The target was a carrier domain-containing protein from Paenibacillus.

Target sequence: MMDSKIFEIIKDVVNSYLLELDQVVVIESEVIYGNNKIEYALSSDEYMASISILQNLTYDFFVLDIESETAIVSKTEQFKEIDELFCDLKVDIASFANFKK

Starting minibinder sequence: DSEEEIEAVKIFIKIIKKKPGEKQLRFLKFYLAMMYRIIERDVEVDKEAFKEVIEMLEELVDEFIENNPGISEEDKERLRKYLTELKEALDEKQ

Here is the predicted structure of the unmutated complex.
């Protein structure tokens, strides 16, 4: 049984990764849905992203170009280890920060 | 499961209403796109729960348009078309 400590660890990791960026990314929301998942909405100038992480380490990353209403990234993956998930998360956050015209 | 989706949209409504008006349009577009993606992606969806979610989003869009008379006619039409596409995608689900 996974407990709420995993979501606090995830919060620390997400905020750490965002601090490494030049503040081009805004956290628009951070929501914990009971004991089930944590979800972020992120914003840049032209894009918005959703990051969703479930207790079972299902990771979802979705990026939308707001003006064209085109999905730029749409991926869902389940990990066995949280460290593997964090590797993808770091790459995806960095990638989102670099989506520019 | 069904209660999760309804609770999620209630939380979204609270979040968007706290944002400056200039950001509210992009949030609406984003959330509508997310709902469409979920309906299209998932093998099974709770059609009754998603019907309620779409009704709540329709009310939100109507309220947003009413409260923001400066929004372009193009943006109004795109929002309403998104709602129509959501309803159609849901109706096509098994």
């Amino acid at each position: 049984m996974m407990d709420s400590k995993i979501f606090e660890i995830i919060k620390d990791v997400v905020n750490s990764y965002l601090l490494e960026l030049d503040q081009v990314v805004v956290i628009e929301s951070e929501v914990i849905y009971g004991n089930n998942k944590i979800e972020y909405a992120l914003s840049s100038d032209e894009y918005m992203a959703s990051i969703s992480i479930l207790q079972n380490l299902t990771y979802d990353f979705f990026v939308l170009d707001i003006e064209s209403e085109t999905a730029i990234v749409s991926k869902t993956e389940q990990f066995k280890e949280i460290d593997e998930l964090f590797c993808d998360l770091k790459v995806d956050i960095a990638s989102f920060a670099n989506f520019k015209k | 499961d069904s209660e999760e989706e309804i609770e999620a949209v209630k939380i979204f409504i609270k979040i968007i209403k706290k944002k400056p008006g200039e950001k509210q349009l992009r949030f609406l577009k984003f959330y509508l796109a997310m709902m469409y993606r979920i309906i299209e992606r998932d093998v099974e969806v709770d059609k009754e729960a998603f019907k309620e979610v779409i009704e709540m989003l329709e009310e939100l869009v109507d309220e947003f348009i009413e409260n923001n008379p400066g929004i372009s006619e193009e943006d109004k039409e795109r929002l309403r078309k998104y709602l129509t596409e959501l309803k159609e995608a849901l109706d096509e689900k098994q």

All structures and binding effects here were predicted, not measured, and could be mistaken.

After R26Q+F27K, the binder was predicted to hold the target far more loosely than the running best, then the starting design. In helix 2, R26 had hydrogen-bonded to target S43 and the backbone of S44, D45 and Y47, whereas glutamine only rested against target I66. Lysine at 27 kept the contact with target M48 and traded ring packing on E28 for a salt bridge, while binder K19 lost its own bonds to that glutamate. The new charge pair apparently did not cover these losses.

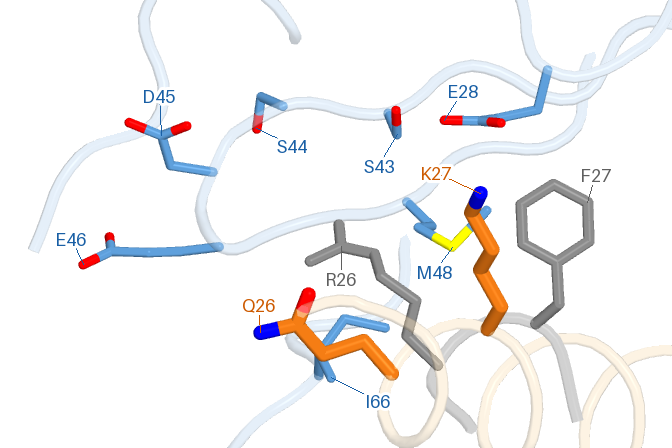
R26Q+F27K beside target E28, S43 to E46, M48 and I66, with old side chains gray, new ones orange and target residues blue. Throughout, dashed lines are the polar contacts of just the one model drawn; the text counts only contacts that most of the models share.

Against the running best, E4L+E7A+Y82R won on predicted binding. In helix 1, E4 had only grazed target N36, but leucine lay against both Y33 and N36, and alanine at 7 brushed Y33. In helix 4, arginine at 82 turned a packing contact with target E69 into a salt bridge. Nonpolar groups suit an aromatic ring and a positive charge suits a glutamate, though no single swap could be credited. This variant became the running best.

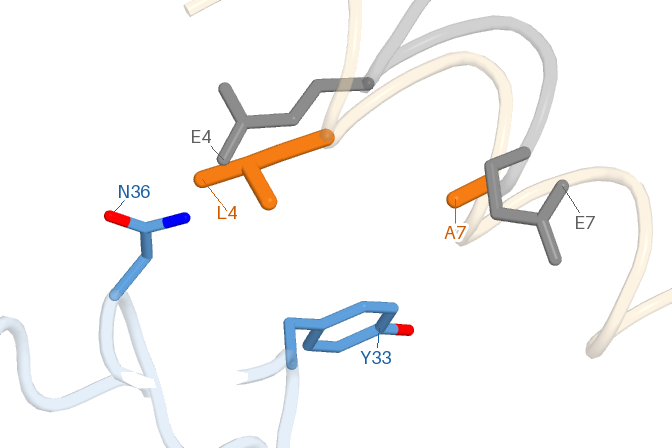
E4L+E7A beside target Y33 and N36.

With L4Q+I11L+F27R, computed affinity fell sharply. Glutamine at 4 hydrogen-bonded to target N36 but let go of Y33, and leucine at 11, also in helix 1, kept target V31 while likewise losing Y33. Arginine at 27 paired with target E28 and gave up M48. Stripping nonpolar cover from target Y33 and M48 probably cost more than the polar bonds returned.

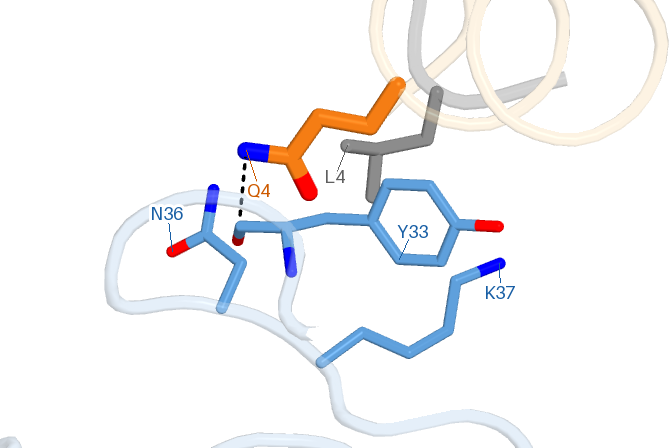
L4Q with target Y33, N36 and K37.

In summary, R26K+K29R was a neutral change in predicted binding. Lysine at 26 still lay along target M48 and I66 and bonded to the S44 backbone, though no longer to D45 or Y47. A turn further along helix 2, arginine at 29 moved the salt bridge from target E69 to E67. Both sites stayed long and positive, which may explain the tolerance. The running best stood.

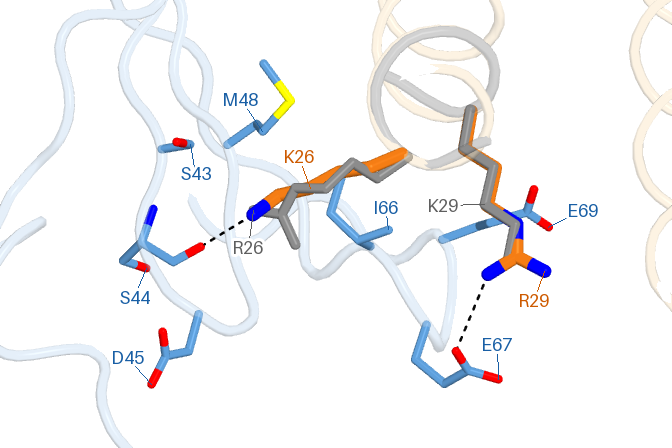
R26K+K29R among target S43 to D45, M48, I66, E67 and E69.

For R26I+R78H+R82H, the computed call was weaker binding than the running best. Isoleucine at 26 preserved the packing on target M48 and I66, but its side chain could not bond to the target backbone. In helix 4, both histidines made hydrogen bonds to target E69 in place of salt bridges, and position 78 lost the target's E67 backbone. Shorter and mostly uncharged, histidine was plausibly a poorer partner for this acidic patch.

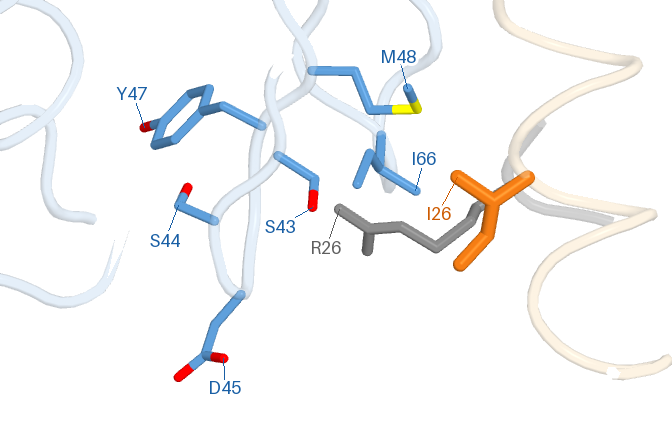
R26I near target S43 to D45, Y47, M48 and I66.

Had I11V+K19R+M34V been adopted, the target would have been held about equally tightly, by prediction. Valine at 11 reached target V31 but not Y33, and valine at 34, in helix 2, touched target F62 as methionine had. Arginine at loop position 19 kept the salt bridge to target E28 and added a backbone hydrogen bond, while binder K23 lost its bridge there. The gains and losses may have cancelled.

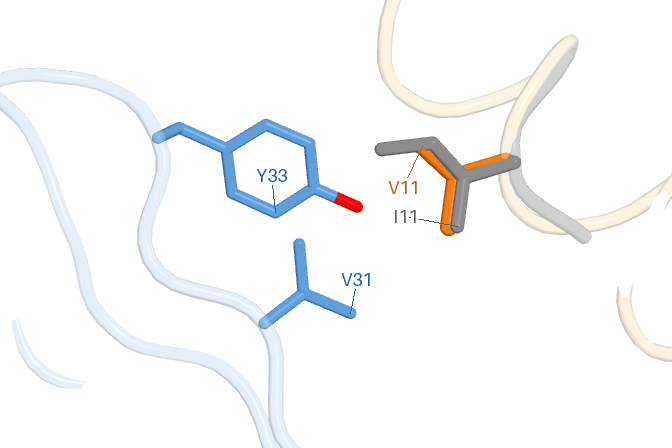
I11V beside target V31 and Y33.

After K19R+F30M+A33L, the modelled binder held on far more loosely than the running best. F30, in helix 2, had spread across target strand residues M48, A49, S50, F62 and L64, and methionine retained only M48. Nearby, the bulkier leucine at 33 kept target F62 but exchanged L64 for T70. K19R again bonded to target E28, as it had in a tie, so suspicion fell on the helix swaps, which seemed to spoil a close hydrophobic fit.

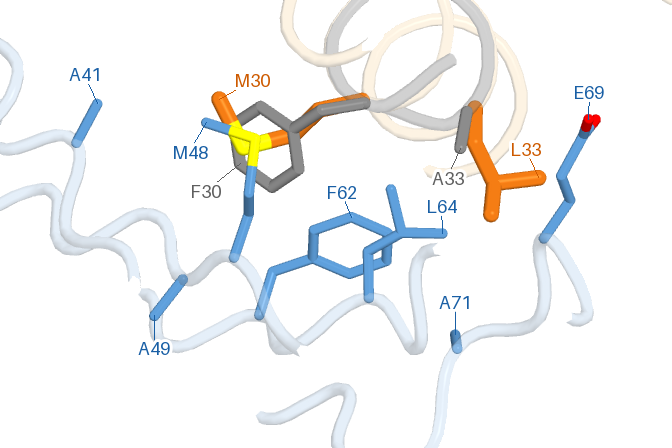
F30M+A33L with target A41, M48, A49, F62, L64, E69 and A71.

Against the running best, R26Y+M34H+R78Y lost heavily on predicted binding. Tyrosine at 26 kept only target I66, while histidine at 34 still met target F62, placing a more polar ring against it. Tyrosine at 78 leaned on target E69 without arginine's salt bridge or its bond to the E67 backbone, and binder R82 lost its bridge too. The loss of polar anchors on both helices was a likely cause.

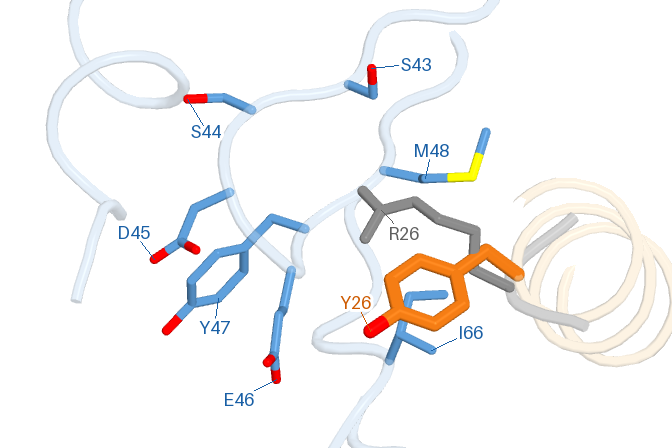
R26Y alongside target S43 to M48 and I66.

With I15Y+R26Y+K29I, affinity was expected to decrease. Tyrosine at 15, in helix 1, settled on target S29 and V31, where isoleucine had made little contact. However, tyrosine at 26 sat against target E46 and I66 without backbone bonds, and isoleucine at 29 met target I66 and E69 without a salt bridge. Binder I11 also slipped off target Y33. The added packing seemingly could not replace what was lost.

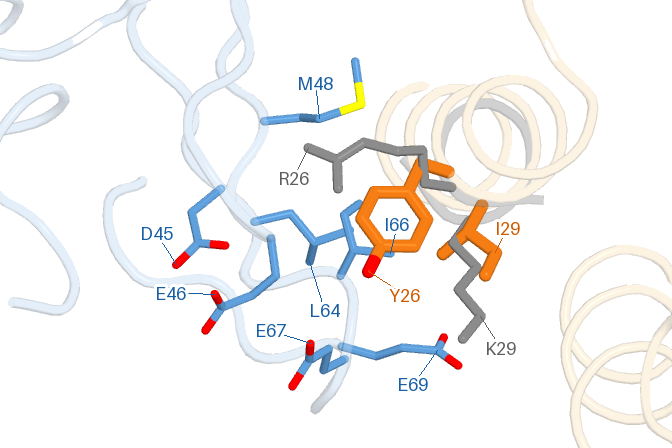
R26Y+K29I among target D45, E46, M48, L64, I66, E67 and E69.

Overall, R26L+R37W was computed to be a neutral change, and it was not kept. Leucine at 26 touched only target I66. In helix 2, R37 had formed a salt bridge with target D60 and hydrogen bonds with S74 and T76; tryptophan instead lay across D60, F62, S74 and K75. Its broad ring may have offset the loss at 26. Either way, the backbone bonds of binder R26 were not indispensable in every setting.

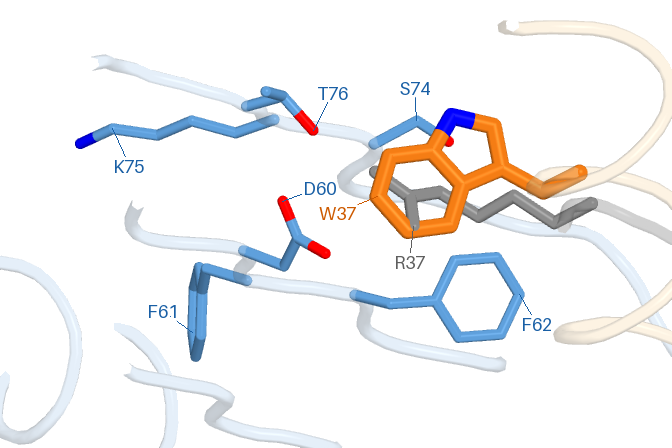
R37W over target D60 to F62 and S74 to T76.

The prediction for F27L+A33P+R37F was weakened binding relative to the running best. Leucine at 27 kept target M48 but lost E28, and proline at 33 kept target L64 but lost F62. Phenylalanine at 37 rested on target F62 and S74 with none of arginine's polar bonds. Proline also tends to strain a helix, so the damage may have gone beyond the lost contacts.

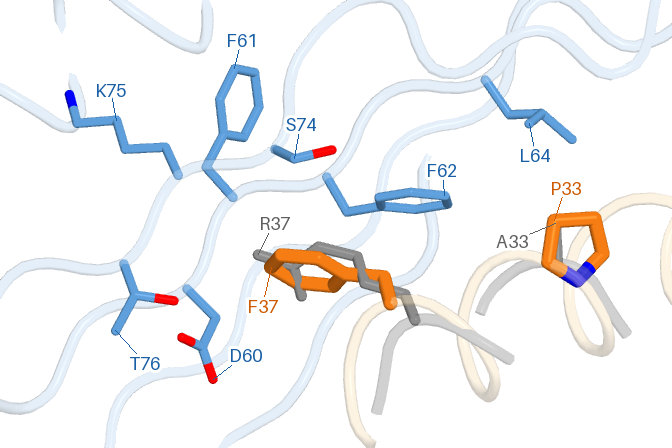
A33P+R37F with target D60 to F62, L64 and S74 to T76.

Had R37I+R78N been adopted, the predicted hold on the target would have been about the same. Isoleucine at 37 retained only target F62, and asparagine at 78 scarcely reached target E69. The salt bridges these arginines had made to target D60 and E69 were gone, so the contacts did not explain the tie. It did suggest that neither arginine was essential.

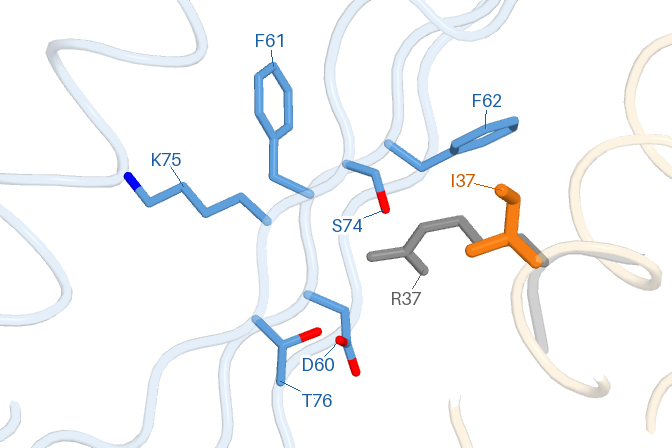
R37I facing target D60 to F62 and S74 to T76.

After K19Y+R41Y, the binder was predicted to hold on about as tightly as the running best, which stayed in place. Tyrosine at 19 only skimmed target E28, where lysine had made a salt bridge. Tyrosine at 41, late in helix 2, gave up the bridge to target D60 and found no lasting partner. Those bridges may have been redundant, since binder K23 and R37 served the same acids.

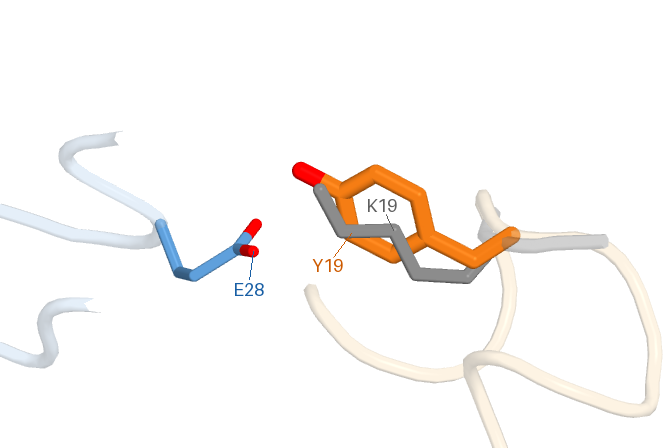
K19Y next to target E28.

Against the running best, K19A+R41Q came out ahead on predicted binding and was carried forward. Alanine at 19 left the target and glutamine at 41 only brushed target S74 and T76, so both salt bridges again disappeared. Elsewhere, binder K23 settled against target E28 and binder M34 regained target S50, while binder R37 lost its bond to target T76. Since tyrosines here had only tied, smaller side chains may have helped the binder seat itself, but the contacts gave no clear reason.

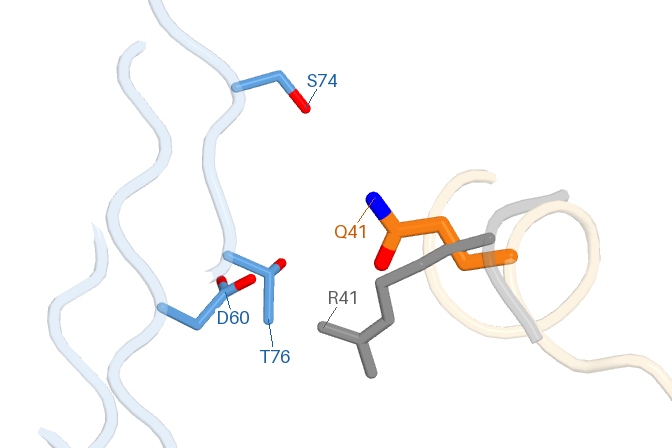
R41Q near target D60, S74 and T76.

With R26V+R78H, predicted affinity dropped far below that of the new running best. Valine at 26 still touched target M48 and I66 but forfeited the hydrogen bonds to S43, S44, D45 and Y47. Histidine at 78 exchanged its salt bridge with target E69 for a hydrogen bond and lost the E67 backbone. Each position had changed before within a tie, so the cost may have come from these particular side chains or their combination.

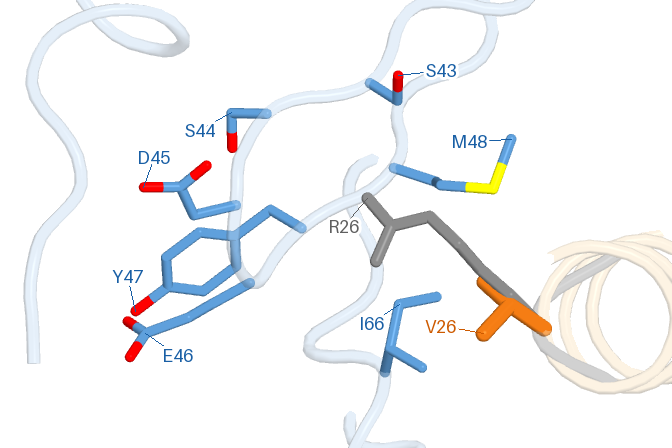
R26V beside target S43 to M48 and I66.

On balance, A8S+R26K+F27L was a predicted setback. Serine at 8, in helix 1, stayed against target Y33 and added hydrogen bonds to Y33, K37 and E39. Lysine at 26 held target S43 and S44 but not D45 or Y47, and leucine at 27 again lost target E28. R26K had earlier been part of a tie, which made F27L a suspect, although burying a hydroxyl at 8 could also have carried a cost.

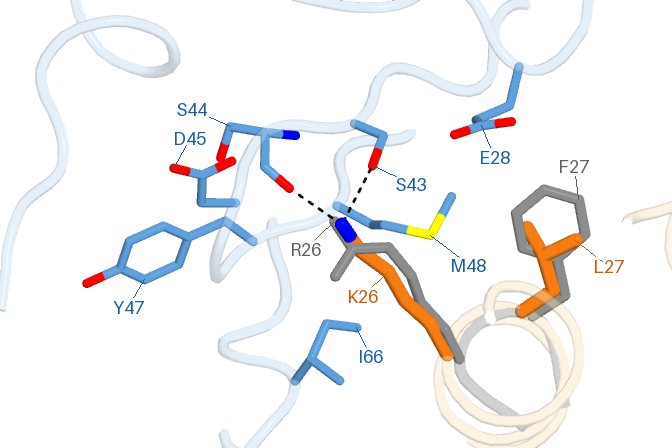
R26K+F27L with target E28, S43 to D45, Y47, M48 and I66.

For R26M+K29F, the computed call was much weaker binding than the running best. Methionine at 26 maintained the packing on target M48 and I66 without any of the hydrogen bonds. Phenylalanine at 29 lay on target I66 and E69 but could not form lysine's salt bridge. Removing both positive charges beside the target's acidic loops probably outweighed the nonpolar contact gained.

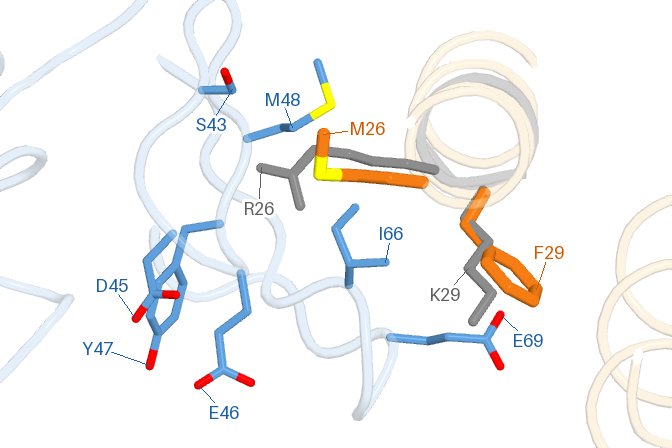
R26M+K29F among target S43, D45 to M48, I66 and E69.

Had F27L+M35F been adopted, the target would have been held more weakly, according to the prediction. Leucine at 27 this time touched both target E28 and M48, as phenylalanine had, and position 35 in helix 2 had no steady contact before or after. The contacts therefore left the loss unexplained. Leucine may have filled the site less fully, consistent with every variant that replaced F27, or the ring at 35 may have disturbed the binder's own packing.

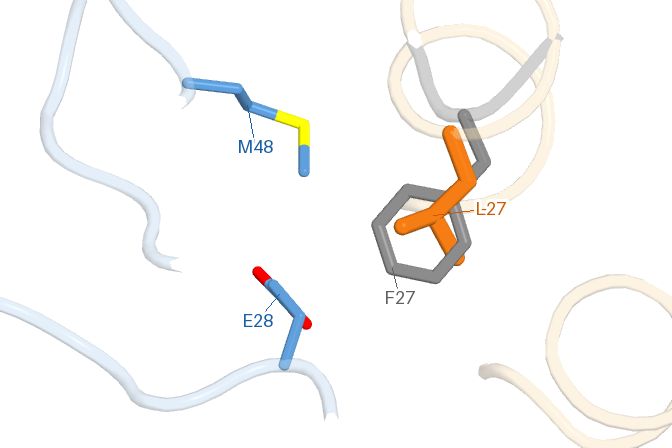
F27L beside target E28 and M48.

The best design overall carried E4L+E7A+Y82R and K19A+R41Q. It was predicted to bind far better than the starting design, and its interface was modelled with confidence.

Final sequence: DSELEIAAVKIFIKIIKKAPGEKQLRFLKFYLAMMYRIIEQDVEVDKEAFKEVIEMLEELVDEFIENNPGISEEDKERLRKRLTELKEALDEKQ

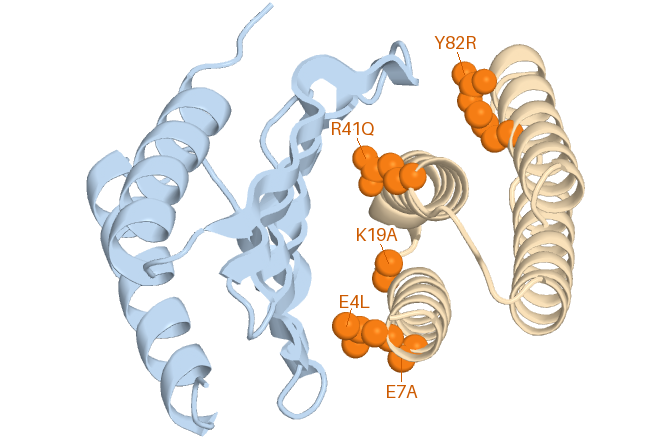
The final complex, with the target pale blue, the binder pale orange and the side chains that differ from the start as orange spheres.

The predictions favored a binder that laid a hydrophobic face of helix 2 across target M48, F62 and L64, using phenylalanine at 27 and 30, a small alanine at 33 and a nonpolar side chain at 34. Every variant that altered 27, 30 or 33 lost ground, although always alongside other swaps. On helix 1, they favored nonpolar cover for target Y33 and V31, supplied by binder L4, A7, A8 and I11.

Around that core, the predictions favored long, positive side chains. Arginine at binder position 26 bonded to the target stretch from S43 to Y47 while lying on M48 and I66, and variants that replaced it tied at best. Binder K29, R78 and R82 gathered around target E69, and binder K23 paired with target E28. Not every salt bridge mattered, however: 37 and 78 could change together without a clear penalty, and 19 and 41 did better as alanine and glutamine. The changes to avoid were trading hydrophobic packing for extra polar bonds, putting bulk or proline at 33, and removing the charge at 26 together with that at 29 or 78.